Designing a nanobody against a DUF2795 protein

The target is a DUF2795 domain-containing protein from a Thermoleophilaceae bacterium. Its site combines helical surface with neighbouring loops.

Target sequence: MVQETPLEIVTKYAQGLYWPMDKPIALQELQRRGAPEEVLQIIRDMPQERITGPHQIQNALRQHPLKKYPTWSTHRA

Starting nanobody: QVQLQESGGGLVQAGGSLRLSCAASERISDFFAIGWFRQGPGKEREFAAAIFPLVDYTYYADSVKGRFTISRDNDKNTVYLQMNSLKPDDTAVYYCAAQRVPSGYRTDDPRAWDYWGQGTQVTVSS

Numbering runs sequentially along each chain. Initially, the nanobody's CDR1 and CDR2 loops meet the target's K23, P24, L27, Q28, Q31, R44 and E49, while CDR3 reaches the target's D22, I25 and R50. All structures and binding effects here are computed predictions, not laboratory measurements. Each candidate makes substitutions in the parent, the best nanobody so far, and is compared with it.

Candidate 1. In which direction does V55→A + Y57→N + Y59→K push binding? Prediction: sharply downward, with no reliable pose. In the parent, these CDR2 residues cover the target's K23, P24, L27, Q28, R44 and E49. Shrinking the valine and replacing both rings probably removes too much packing surface.

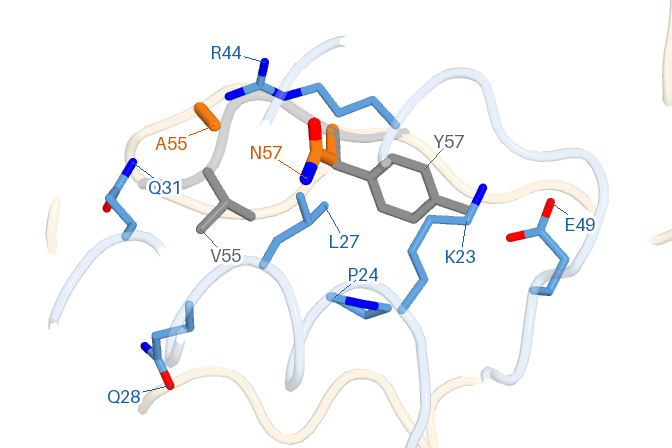
Y57→N and V55→A overlaid on the parent's pose near target P24, L27 and R44, with old side chains gray, new ones orange and target residues blue. Each close-up shows one of several predicted models, with close polar atoms joined by dashes; the text goes by what most predictions agree on, which may be fewer bonds.

Candidate 2. Might F32→L + Y57→F + R106→K be expected to bind more poorly? Prediction: yes, far more poorly, and the model cannot place it confidently. Phenylalanine lacks the hydroxyl for Y57's hydrogen bond to target E49. Packing by F32 on target P24 and Q28, and by R106 on target R50, may also suffer.

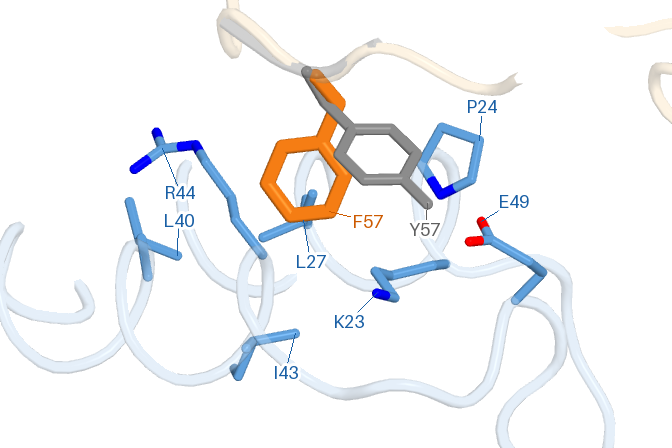
Y57→F overlaid on the parent's pose near target K23, R44 and E49.

Candidate 3. Does F52→R + Y57→M + Y59→F damage binding? Prediction: it does, severely, leaving no trustworthy pose. Arginine puts a charge where F52 rests on the target's nonpolar P24, and methionine offers neither Y57's ring nor its hydroxyl. Either could contribute.

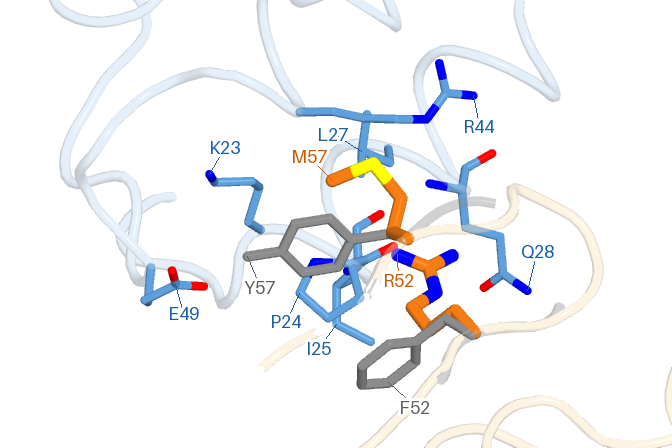
Y57→M and F52→R overlaid on the parent's pose near target P24, L27 and E49.

Candidate 4. Is Y105→S something I'd regret ordering? Prediction: not really; binding is about unchanged. This CDR3 tyrosine has no lasting target contact, and serine only grazes target D22, so little is lost or gained. The starting nanobody remains the parent.

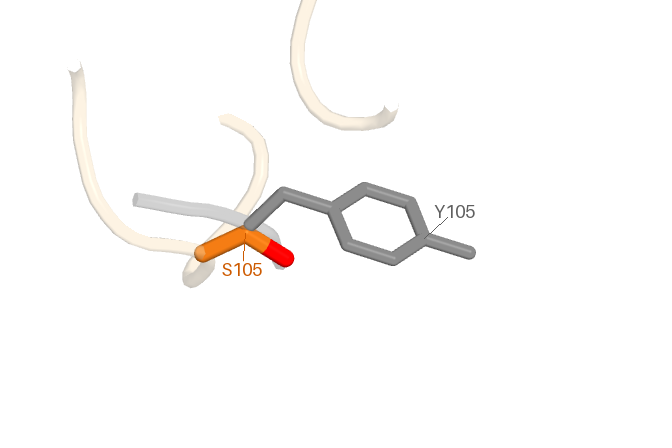
Y105→S, with no target residue close enough to draw.

Candidate 5. Should I prioritize V55→I? Prediction: no; binding falls. Isoleucine keeps valine's packing on target L27 and Q28 and its backbone hydrogen bond to R44, and also reaches P24. The contacts do not explain the loss, though the larger side chain may crowd this spot.

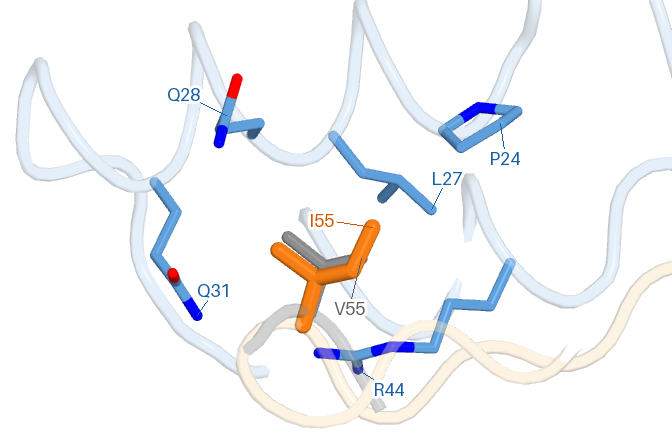
V55→I beside target P24, L27, Q28 and R44.

Candidate 6. Which way does Y105→S + T107→V + A112→N move binding? Prediction: upward, making this the new parent. S105 now packs on target M21 and forms backbone hydrogen bonds with D22 and R50. V107 keeps threonine's backbone bond to target D22 and adds packing on D22, P24 and I25, while N112 makes no steady contact. Since serine alone changes little, valine's nonpolar surface may help seat CDR3, but its effect is not isolated.

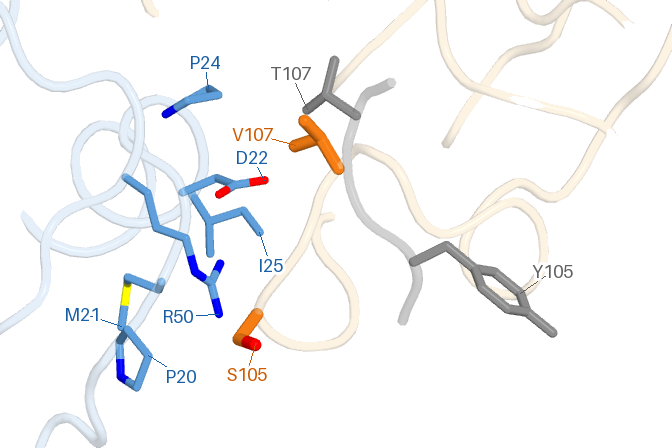
T107→V and Y105→S beside target M21, D22, P24, I25 and R50.

Candidate 7. Might D109→P be expected to weaken binding? Prediction: no; it should bind better, and it becomes the parent. Neither residue holds a target contact, although the nanobody's V55 gains packing on target Q31. Proline may stiffen CDR3, or losing a negative charge may help; the contacts cannot settle this.

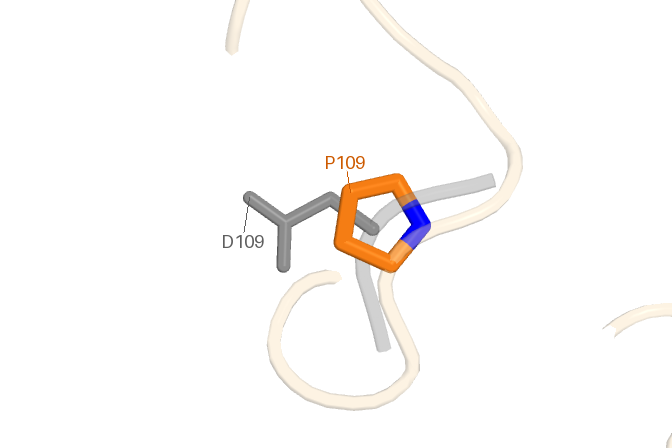
D109→P, with no target residue within drawing range.

Candidate 8. Does V101→R harm binding? Prediction: it doesn't; binding is stable. Neither side chain engages the target. The nanobody's P102 picks up target I25 while V55 loses target Q31, an apparently even trade. The parent stays.

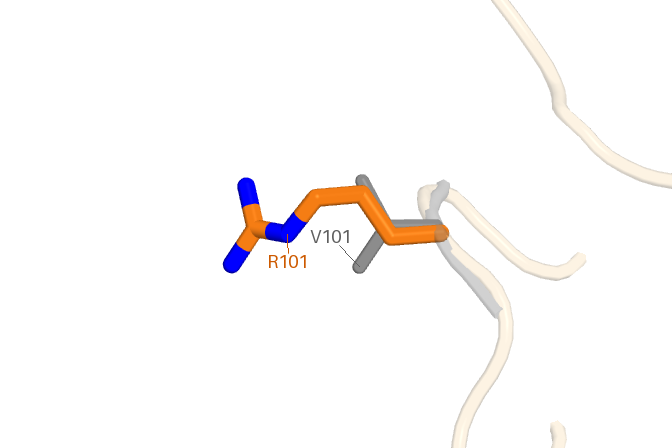
V101→R, with no target residue near enough to show.

Candidate 9. Would I regret ordering F32→I + Y59→L + D108→F? Prediction: not really; binding is similar, and the parent is kept. I32 trades packing on target P24, I25 and Q28 for a backbone hydrogen bond to Q28. L59 retains only E49 of tyrosine's target partners, and hydrogen bonds from Y57 to target K23 and S105 to target R50 disappear. F108 removes a negative charge near target D22, perhaps offsetting these losses.

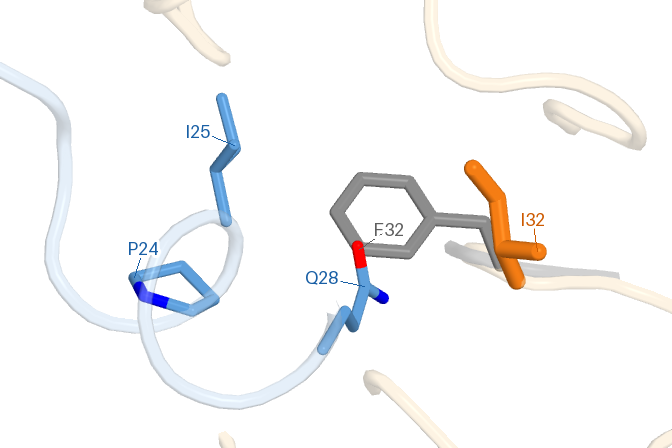
F32→I beside target P24, I25 and Q28.

Candidate 10. Does F32→W + L54→S + Y57→H deserve priority? Prediction: no; binding falls steeply and no dependable pose emerges. Histidine probably cannot reproduce Y57's broad packing and hydrogen bonds to target K23 and E49. Tryptophan may crowd target P24 and Q28, and serine could disturb position 54's backbone bond to target Q31.

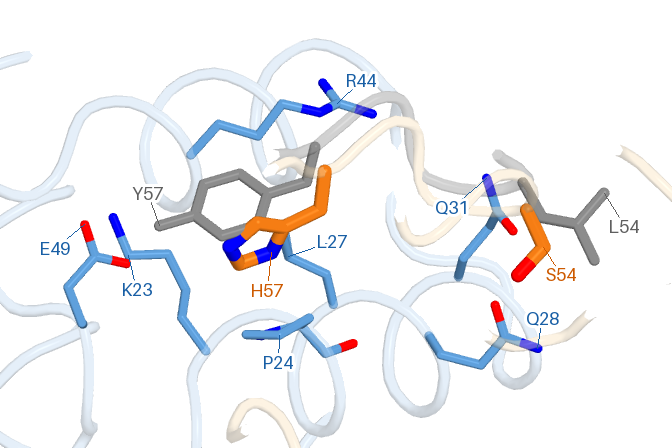
Y57→H and L54→S overlaid on the parent's pose near target K23, Q31 and E49.

Candidate 11. In which direction does I34→V + L54→K + Y59→T + V101→R push binding? Prediction: upward, and all four carry forward. T59 exchanges tyrosine's packing on target D22, P24 and E49 for a hydrogen bond to E49, a natural partner for its hydroxyl. K54 preserves the backbone bond to target Q31, V34 and R101 have no steady contacts, and the nanobody's K65 loses a salt bridge to target E49. The new hydrogen bond may help, but no single substitution can be credited.

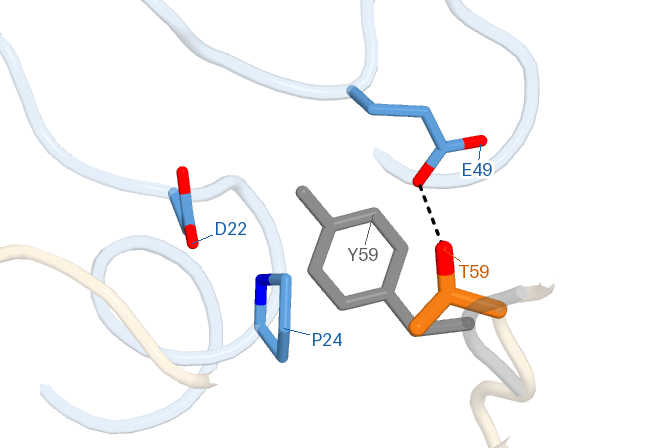
Y59→T beside target D22, P24 and E49.

Candidate 12. Might F32→L + Y57→F + T59→R be expected to bind more poorly? Prediction: yes, poorer binding is expected. F57 preserves the ring's packing but loses the hydrogen bonds to target K23 and E49. L32 keeps target Q28 while losing P24 and I25. R59 forms salt bridges with target D22 and E49, which apparently do not compensate.

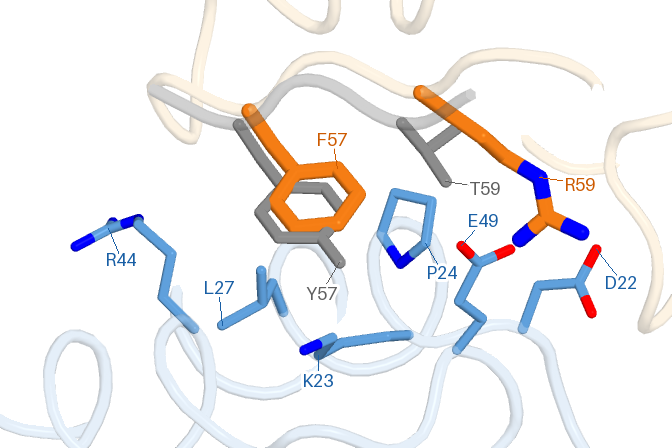
Y57→F and T59→R beside target D22, K23 and E49.

Candidate 13. Does K54→P + T59→V + S105→T + R106→K damage binding? Prediction: it does, badly, and the pose becomes uncertain. Proline constrains the backbone that bonds to target Q31, and valine lacks T59's hydroxyl for target E49. The other two substitutions alter residues lying against target R50. Their separate effects are unknown.

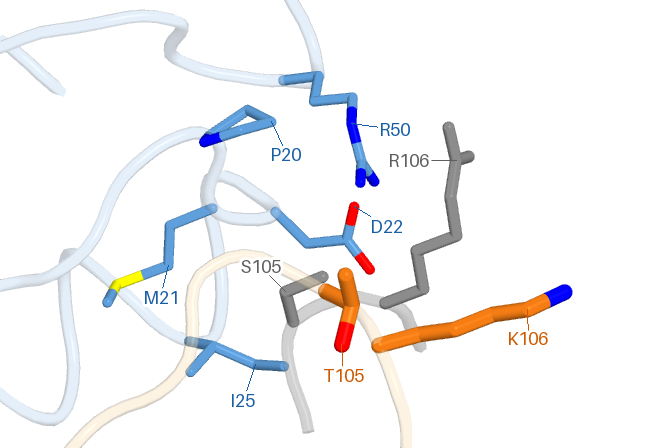
S105→T and R106→K near target M21, D22 and R50.

Candidate 14. Is F32→I + G104→D + R106→I + D108→S an order I'd regret? Prediction: probably; binding gets much worse, with no convincing pose. The substitutions remove like-charge pairings of R106 with target R50 and D108 with target D22. However, R106 also packs on R50, and aspartate adds bulk and charge where G104 skims the target's nonpolar I25. Those costs may dominate.

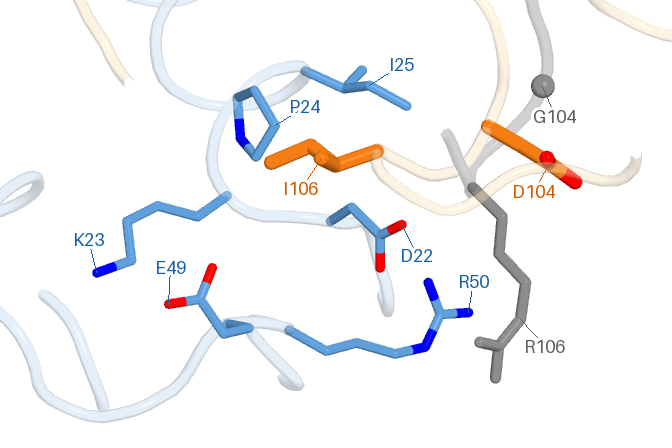
R106→I and G104→D overlaid on the parent's pose near target I25 and R50.

Candidate 15. Should I prioritize F52→L + S105→D + D108→N? Prediction: no; binding falls. L52 still packs on target P24, D105 keeps the backbone bonds and adds a salt bridge to target R50, and N108 removes a like charge near target D22. These contacts leave the decline unexplained. Leucine may cover P24 less well, or aspartate may be costly to bury.

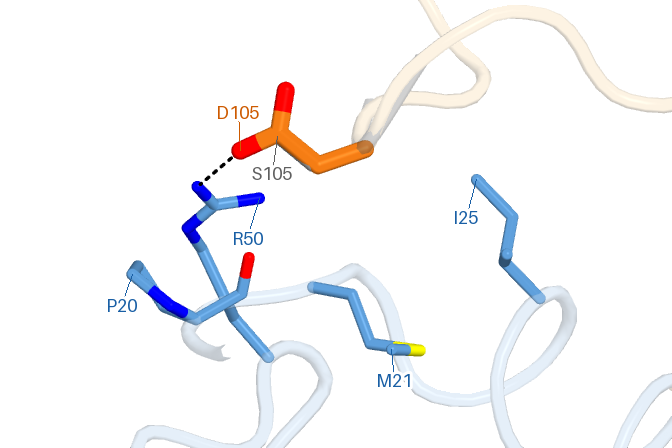
S105→D beside target P20, M21 and R50.

Candidate 16. Which way does Q99→E + G104→S + S105→Y + V107→S move binding? Prediction: far downward, and the pose shifts. Positions 105 and 107 lose their hold on target M21, D22, I25 and R50, and R106 leaves target R50 too. E99 has no steady contact, and S104, like glycine, only brushes target I25. Losing the serine and valine together plausibly unseats CDR3.

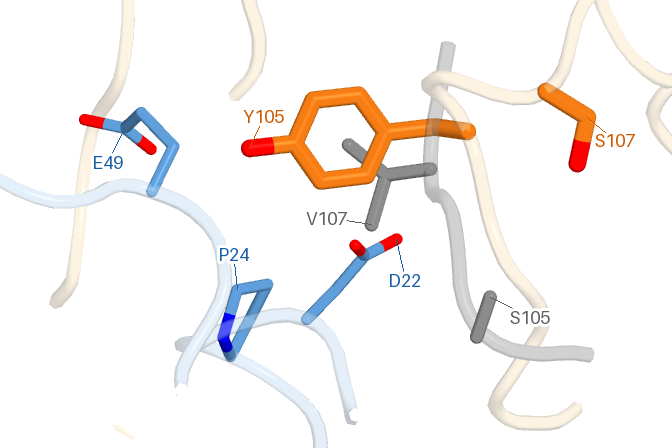
S105→Y and V107→S near target D22, P24 and E49, with the parent overlaid on the candidate's pose.

Candidate 17. Might K54→R + S105→Y + V107→A be expected to weaken binding? Prediction: yes, greatly. Y105 keeps packing on target M21 but loses the hydrogen bonds to D22 and R50, and A107 loses its target contacts. R54 trades the backbone bond to target Q31 for packing on Q28, while Y57's hydrogen bond to target K23 disappears. Both CDR2 and CDR3 seem to loosen.

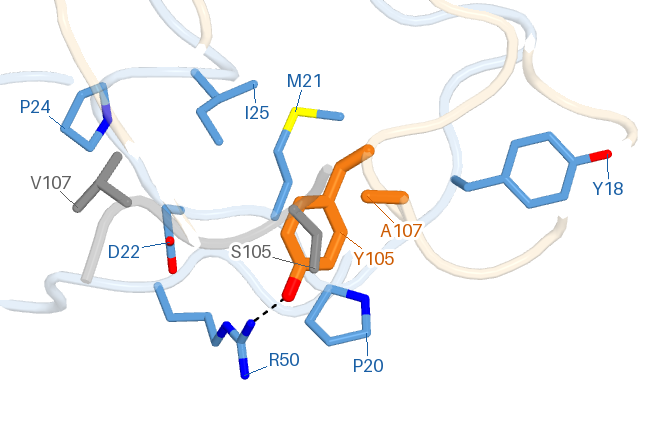
S105→Y and V107→A beside target M21, D22, I25 and R50.

The best design is candidate 11, with a confidently modelled interface and predicted binding far better than the start. It carries I34→V + L54→K + Y59→T + V101→R + Y105→S + T107→V + D109→P + A112→N.

Final nanobody: QVQLQESGGGLVQAGGSLRLSCAASERISDFFAVGWFRQGPGKEREFAAAIFPKVDYTTYADSVKGRFTISRDNDKNTVYLQMNSLKPDDTAVYYCAAQRRPSGSRVDPPRNWDYWGQGTQVTVSS

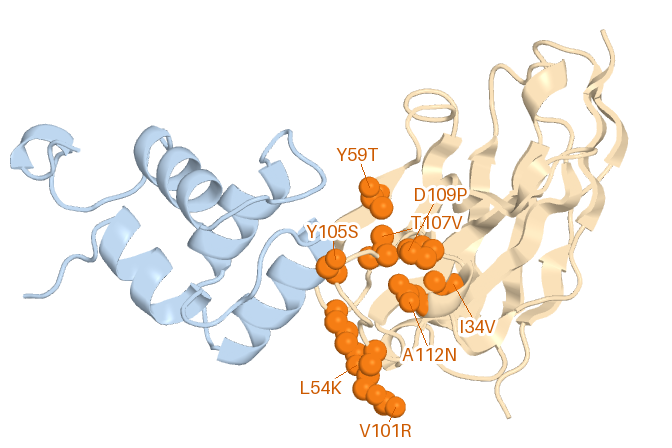
The whole final complex, with the target pale blue, the nanobody pale orange and side chains that differ from the start as orange spheres.

What does this target want? In CDR2, the predictions favor tyrosine at 57, packing on target K23, P24, L27 and R44 and hydrogen-bonding to K23 and E49. Every candidate replacing it fares worse, though always alongside other substitutions. They also favor valine over isoleucine at 55, and backbone bonds from positions 54 to 56 to target Q31 and R44. The best design has phenylalanines at 32 and 52 against target P24, although 32 and 59 tolerate smaller residues in some combinations. Threonine at 59 offers target E49 a hydroxyl.

In CDR3, the predictions favor small, polar S105 together with nonpolar V107, lying along target M21, D22, I25 and R50, plus proline at 109 outside the contact surface. They argue against losing Y57's ring or hydroxyl, pairing a bulky 105 with a small 107, and assuming that an added salt bridge or a removed like charge will improve binding.